# Refining a nanobody against a Bacillota PRD domain

A tyrosine on one of the target's helices sat at the heart of this site, touched by all three binding loops (CDRs) of the starting nanobody. The target was a PRD domain-containing protein from Bacillota, possibly just one domain of it.

Target sequence: MLQELVKFFSLEGIANRLNFLNPDIVMNEVETAISKYENYYHFTLNGRIKLNLYMHTALMMERLFLSRTEKAEELPYKLTDEQEEFYYVSRSIFQSMEMKYNFKVNAYELSLLYELMGPNINK

Starting nanobody: QVQLVETGGGLVQAGGSLRLSCAASGNIRGILNMGWYRQAPGKQRELVAAIFLFGDTDYADSVQGRFTISRDNAKNAVYLQMNSLTPEDTAVYFCNAVKLTRFSSLEEEPYWGQGTQVTVSS

The two are predicted to dock like this:
């Protein structure tokens, strides 16, 4: 029941924030991605963090979809072993979505996702 | 350095089936996906099927419903079951792996097998 409320509020928030992407499609992809993280790292995100993650990931998808010709970004250079694993897992989670919708998640966006999920994967 | 070894190609009559196998060895840490591409004479190499770390698959429209990609993580191998073959499926089939080689910049490199010939006669 709590998970259904998180989904409901996330879809409503996404629908209100997206300017170019279909909210239902984005929510489905984001839900799938978050579920893969939870399964891989063996945790369940609390509702507040999960809501923030849904919103952040949906906005990330729209930014990347719109930023086809963006200039080179500054990237983090010295990753810990945990960060390297997170980047590998994240790259793997988003890869089919990237092929399907023709965008590419970059290292900067993964650093932001890591900040959101880090406390839960560090336990 | 990843080494990819394909097996299973050959000659088959139209309507027949073949199963391609590809095993990865060497430094396989960081492989994001594996799959199959094919190249017919005078044409560009095209994606046939890919399978990703978490099990998602992607198929070219021309093979959807006839070909099935699968994976054996214990053997670091992928398989392509090809059914209902037609002469248009005649090509050299290449195993492919994409590996994350630099995590901080998300640099990826493709690796290729030597290819295996698939010939479908009418």
């Amino acid at each position: 029941m709590l998970q259904e409320l998180v989904k409901f509020f996330s879809l409503e928030g996404i629908a209100n924030r997206l300017n170019f992407l279909n909210p239902d499609i984005v929510m489905n992809e984001v839900e799938t991605a978050i579920s893969k993280y939870e399964n891989y790292y063996h945790f369940t995100l609390n509702g507040r963090i999960k809501l923030n993650l849904y919103m952040h990931t949906a906005l990330m998808m729209e930014r990347l979809f719109l930023s086809r010709t963006e200039k080179a970004e500054e990237l983090p250079y010295k990753l810990t072993d945990e960060q390297e694993e997170f980047y590998y897992v994240s790259r793997s989670i988003f890869q089919s979505m990237e092929m399907k919708y023709n965008f590419k998640v970059n290292a900067y966006e993964l650093s932001l996702l890591y900040e959101l999920m880090g406390p839960n994967i560090n336990k | 350095q990843v080494q990819l070894v394909e097996t299973g190609g050959g000659l088959v009559q139209a309507g027949g089936s073949l199963r391609l196998s590809c095993a990865a060895s060497g430094n396989i840490r960081g492989i994001l996906n594996m799959g199959w591409y094919r190249q017919a004479p005078g044409k560009q190499r095209e994606l046939v099927a890919a399978i990703f770390l978490f099990g998602d698959t992607d198929y070219a429209d021309s093979v959807q419903g006839r070909f099935t990609i699968s994976r054996d993580n214990a053997k670091n191998a992928v398989y392509l079951q090809m059914n209902s073959l037609t002469p248009e499926d005649t090509a050299v089939y290449f195993c492919n792996a994409v590996k994350l080689t630099r995590f901080s910049s998300l640099e990826e490199e493709p690796y290729w097998g030597q290819g295996t010939q698939v010939t479908v006669s009418s």

All structures and binding changes here were computed, with nothing measured. Numbering runs sequentially along each chain rather than following an antibody scheme.

The tyrosine was the target's Y88. Near it, the binder's F54 lay against a patch formed by target K36, Y40, V89, S92 and I93, while the binder's R29, D56 and E108 made salt bridges. Each variant was built on, and compared with, the best design so far, called the working design.

1. When L106→A was introduced into the binder, predicted binding stayed about the same. This CDR3 leucine had touched target Y87, N106, A107 and L110, whereas alanine reached only A107. New contacts may have compensated: binder L100 met target R91, and binder S104 made a backbone hydrogen bond with target L75. The leucine was kept.

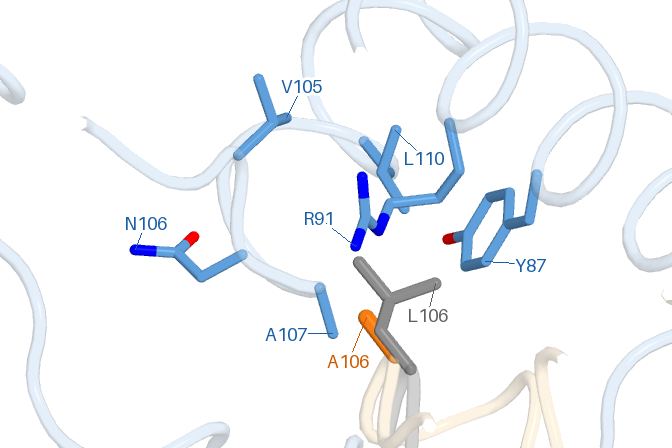
L106→A beside target Y87, N106, A107 and L110, with the old side chain gray, the new one orange and target residues blue. In every panel, a dashed line is a polar contact in that particular model; the discussion ignores those that don't recur across predictions.

2. As for L53→V, the binder ended up with about the same predicted binding as before. The CDR2 leucine had rested against target Y88 and S92, and the shorter valine kept only S92. Its contact with the tyrosine apparently mattered little here, and the working design was unchanged.

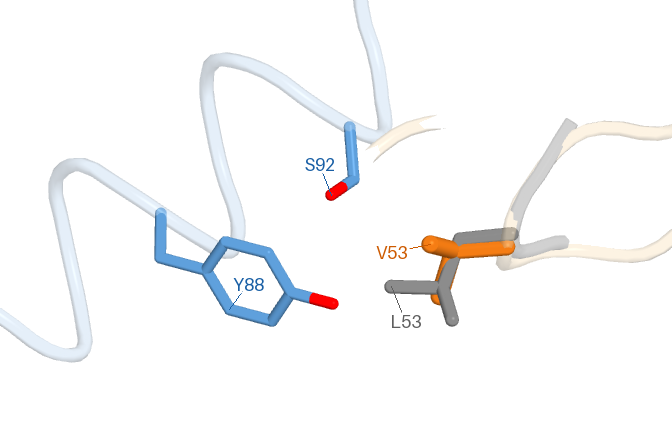
L53→V beside target Y88 and S92.

3. Computed binding strength for the F52→N/S104→D variant was higher than for the working design. In CDR2, F52 had leaned on target Q95 and M99, while asparagine used its amide to hydrogen-bond with Q95 and the target's S92 backbone. In CDR3, S104 had touched target L79, and aspartate instead sat near the like-charged target E74. Elsewhere, binder R29 gained contacts with target D81 and Y88, and the binder's L53 backbone bonded to S92, though binder I31, L32 and D56 gave up contacts. The asparagine's chemistry looked the more favorable, but neither replacement was tested alone. Both were carried forward.

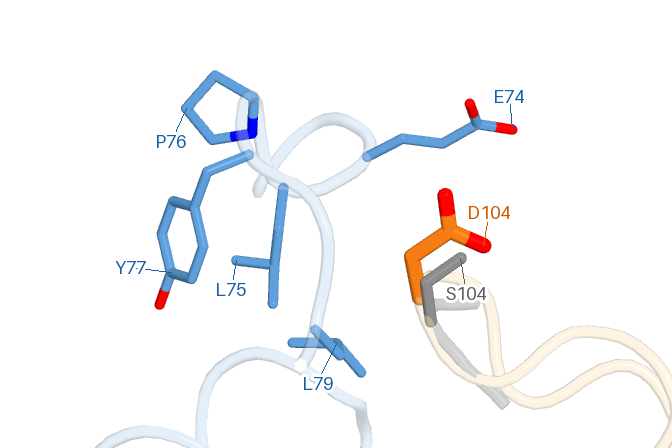
S104→D near target E74, L75 and L79.

4. Applied to this binder, L53→A was predicted to be severely detrimental to binding. Leucine had packed against target S92 and hydrogen-bonded to it through the backbone. The alanine variant could not be placed reliably on the target and was dropped. Since valine had been tolerated earlier, this position may need more hydrophobic bulk than a methyl group offers.

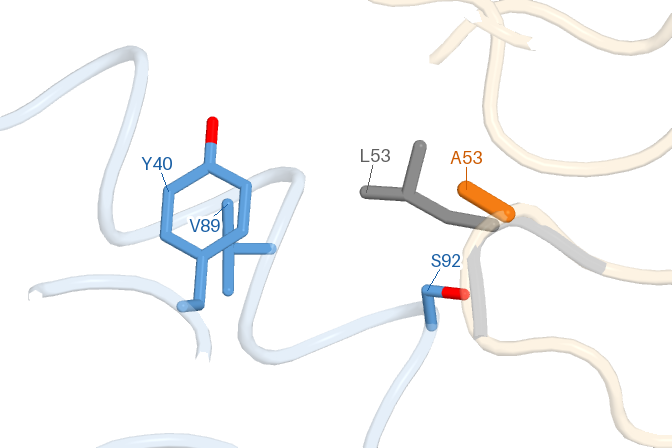
L53→A laid onto the earlier design's pose, with target Y40, V89 and S92.

5. With R102→D/D104→M introduced into CDR3, modelled binding stayed about the same. Binder R102 had formed a salt bridge with target E74, and aspartate found no lasting partner. Methionine at 104 removed a negative charge near E74 and touched target L75, while binder F103 reached target L79. Gains and losses may have cancelled, and neither replacement was kept.

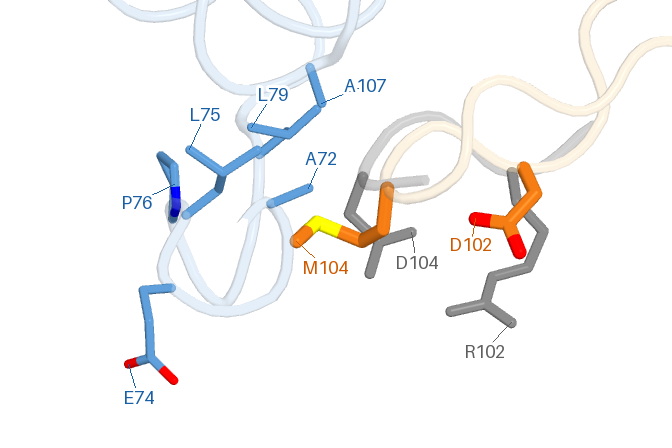
R102→D/D104→M near target E74, L75 and L79.

6. As for F54→Y/D56→S, the binder was predicted to end up binding far worse. In CDR2, F54 had occupied the largely hydrophobic patch around target Y40, V89 and I93, and D56 had paired with target K36. The variant had no dependable binding arrangement and was discarded. This result alone could not separate the added ring hydroxyl from the lost charge.

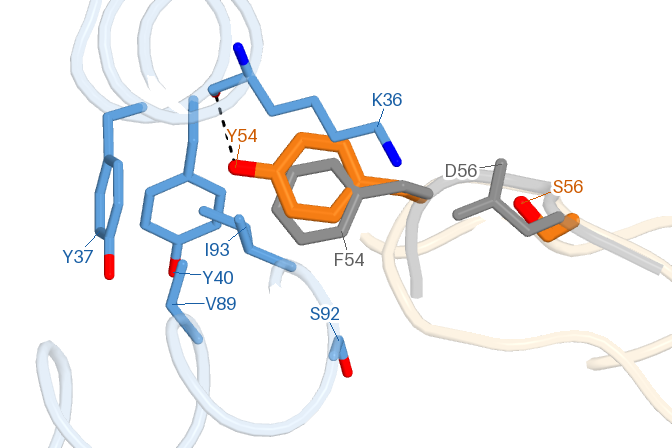
F54→Y/D56→S with target K36, Y40, V89 and I93.

7. Predicted binding strength for the F54→W variant was far lower than for the working design. Tryptophan still touched target K36, Y40 and I93 and now hydrogen-bonded to S92, but it lost V89. Although binder L32 gained contact with S92, hydrogen bonds disappeared from binder N33 and N52 to target Q95, and from binder R29 to target D81. The larger ring may have pushed the surrounding loops out of position. It was not adopted.

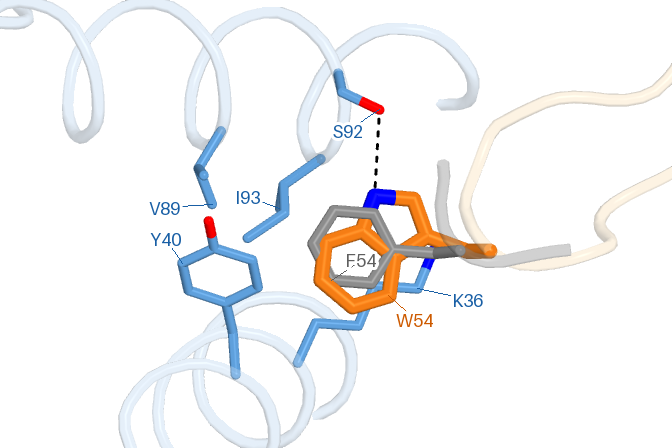
F54→W among target K36, Y40, V89, S92 and I93.

8. Applied to CDR3, L106→F was predicted to be detrimental to binding. Phenylalanine touched the same target residues as leucine had, namely Y87, R91, N106, A107 and L110, while binder L100 lost contact with Y87. The contacts explained little, though a rigid ring might fit this surface less comfortably. Leucine stayed.

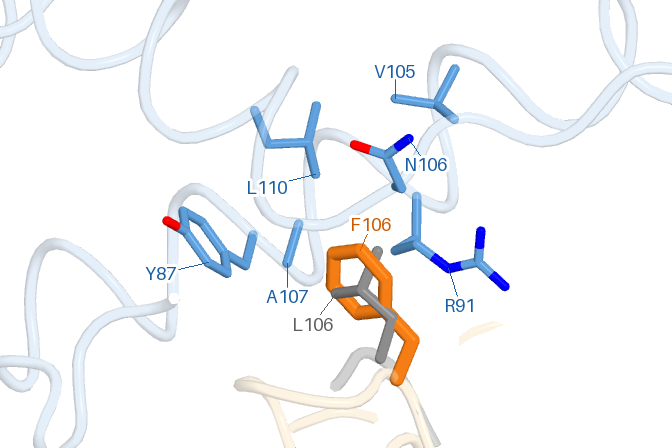
L106→F with target Y87, R91, N106, A107 and L110.

9. When F54→Y was introduced alone, predicted binding weakened sharply. Where phenylalanine had settled against target Y40, V89 and I93, tyrosine gave no trustworthy placement, and it was rejected. The added hydroxyl was therefore enough to do the damage with binder D56 intact, perhaps because the patch offered it neither room nor a suitable hydrogen-bond partner.

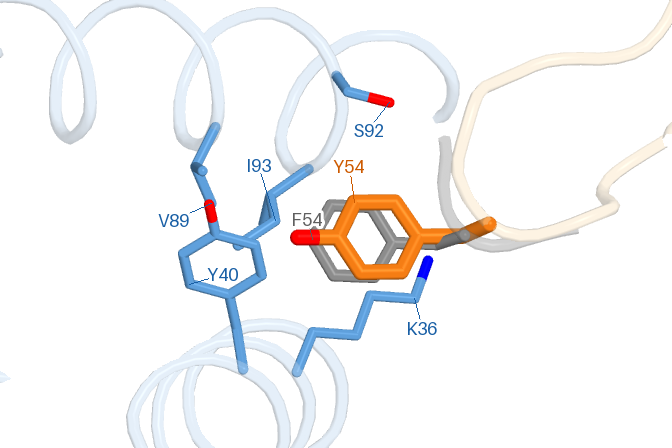
F54→Y among target K36, Y40, V89, S92 and I93.

10. As for R29→H/R102→P, the binder ended up with far worse computed binding. In CDR1, R29 had hydrogen-bonded to the target's D81 backbone and lain against Y88, while R102 in CDR3 had paired with target E74. No reliable complex emerged, and both arginines were retained. Losing positive charge near an acidic surface could have been responsible, as could proline's restriction of the loop.

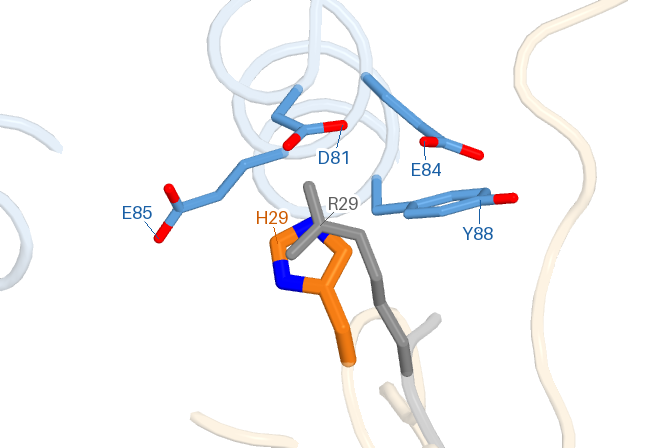
R29→H near target D81, E84, E85 and Y88.

11. Modelled binding strength for the L53→I/F54→Y variant was far below that of the working design. The original CDR2 pair had covered target S92 and the adjoining hydrophobic patch, but the variant's position on the target was uncertain, and it was set aside. Tyrosine alone had produced the same result, so this said little about isoleucine.

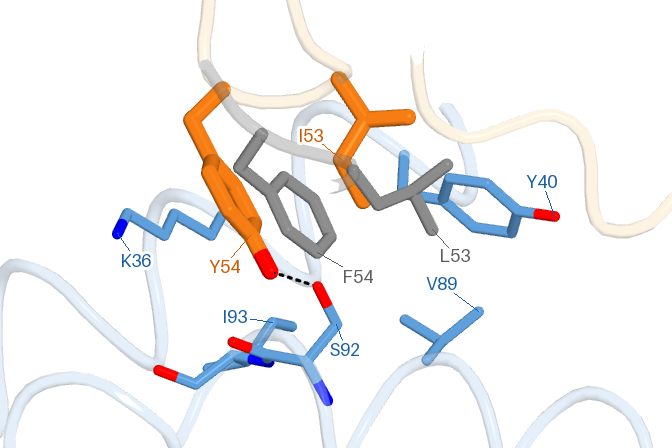
L53→I/F54→Y with target Y40, V89, S92 and I93.

12. Applied to CDR1, G30→F was predicted to be beneficial for binding. Glycine had only grazed target Y88, whereas phenylalanine packed against both Y88 and E84. The binder's I31 regained its backbone hydrogen bond to Y88, and its F103 reached target L79. In exchange, binder R29 let go of target D81 and Y88, and binder L53 lost its backbone bond to target S92. Covering more of the helix with an aromatic ring probably outweighed those losses, and F30 joined the working design.

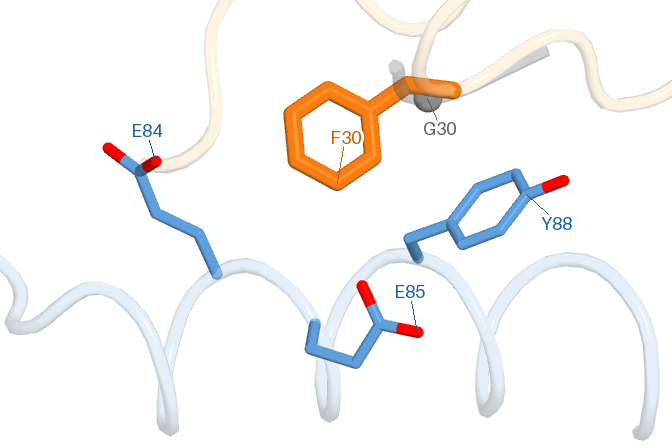
G30→F beside target E84, E85 and Y88.

13. When R102→I was introduced, expected binding stayed about the same. By now this CDR3 arginine had no consistent partner, and isoleucine found target E84. Other gains included a salt bridge from binder R29 to E84, but binder N33, F54 and F103 lost contact with target Q95, V89 and L79, respectively. The trade appeared even, and arginine remained.

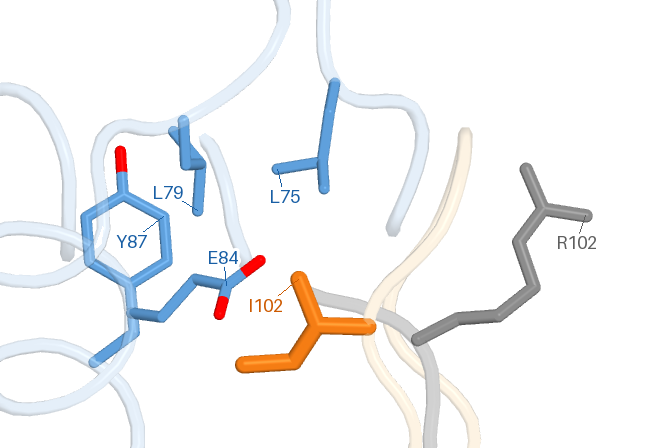
R102→I near target L75, L79, E84 and Y87.

14. As for E108→Q, the binder was predicted to bind about as well as before. The CDR3 glutamate's salt bridge with target R91 became a hydrogen bond, and binder R29 gained a salt bridge with target E85. A neutral polar partner seemed adequate for R91, but the replacement was not carried forward.

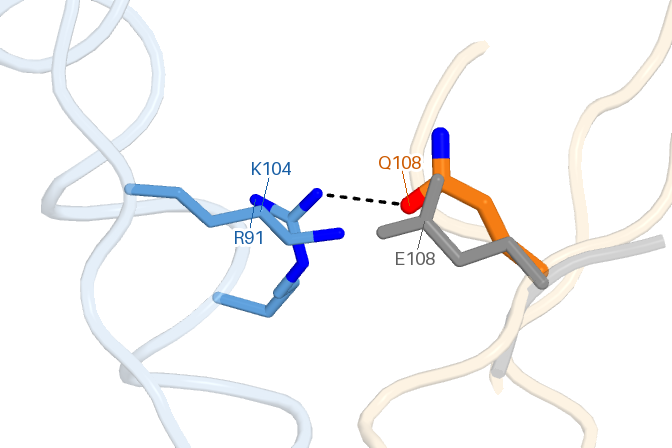
E108→Q beside target R91 and K104.

15. Predicted binding strength for the F54→V variant was higher than for the working design. Valine kept target Y40, S92 and I93 while giving up K36 and V89. Binder R29 formed a salt bridge with target D81, and binder F30 and N52 gained packing against target E85 and S92, respectively. The binder's I31 lost its bond to Y88, and its L53 no longer packed against S92. Given the results with tyrosine and tryptophan, space here was probably tight, and a smaller hydrophobic group may have let the loops settle better. Valine was kept.

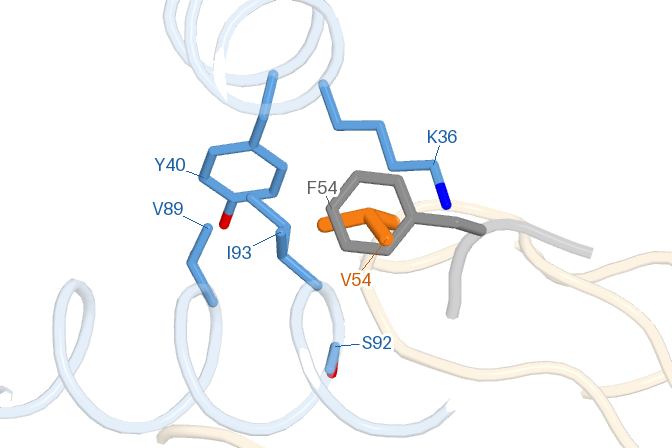
F54→V among target K36, Y40, V89, S92 and I93.

16. Applied to this binder, I31→D/D56→S was predicted to be strongly detrimental to binding. In CDR1, I31 had just brushed target Y88, and aspartate made no persistent contact. In CDR2, serine reduced the salt bridge with target K36 to a hydrogen bond. The backbone bond from binder L53 to target S92, present again in the working design, also vanished. Either the weaker pairing or a new negative charge near the acidic helix could have contributed. Neither replacement was kept.

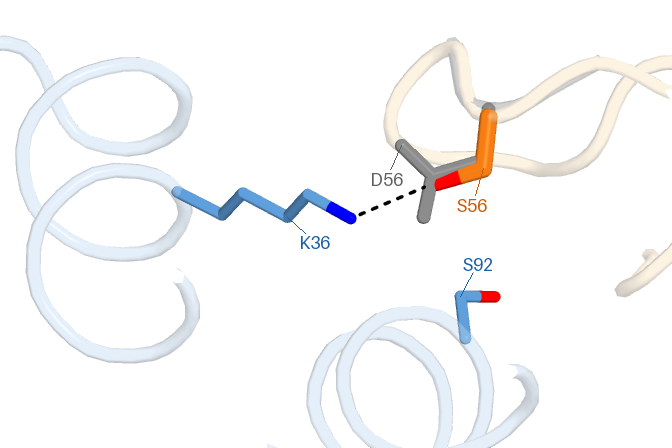
D56→S beside target K36 and S92.

The best design overall was variant 15, which carried G30→F/F52→N/F54→V/S104→D. It was predicted to bind far better than the starting nanobody, with a confidently modelled interface.

Final nanobody: QVQLVETGGGLVQAGGSLRLSCAASGNIRFILNMGWYRQAPGKQRELVAAINLVGDTDYADSVQGRFTISRDNAKNAVYLQMNSLTPEDTAVYFCNAVKLTRFDSLEEEPYWGQGTQVTVSS

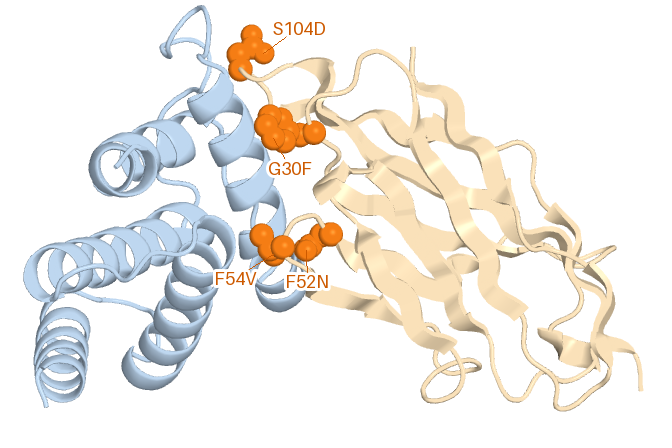
The final complex, with the target pale blue, the binder pale orange and side chains that differ from the start shown as orange spheres.

The predictions favored a binder that surrounded target Y88 with hydrophobic side chains, supplied here by F30, L32, L53, L100 and F103. An aromatic ring at binder position 30 did better than glycine, and position 53 accepted leucine or, early on, valine. Binder position 54 did best with a compact hydrophobic residue against target Y40 and I93, while leucine at 106 covered the surface around target Y87 and L110.

Polar contacts completed the favored interface. The binder's N33 and N52 offered amides to target Q95, although N52 was only ever introduced together with D104. Binder R29 faced target D81 and E84, binder D56 paired with target K36, and either glutamate or glutamine at binder position 108 suited target R91.

The replacements to avoid were tyrosine or tryptophan at 54, alanine at 53 and, less severely, phenylalanine at 106. The predictions also strongly disfavored R29→H/R102→P and I31→D/D56→S, without showing which member of each pair was responsible.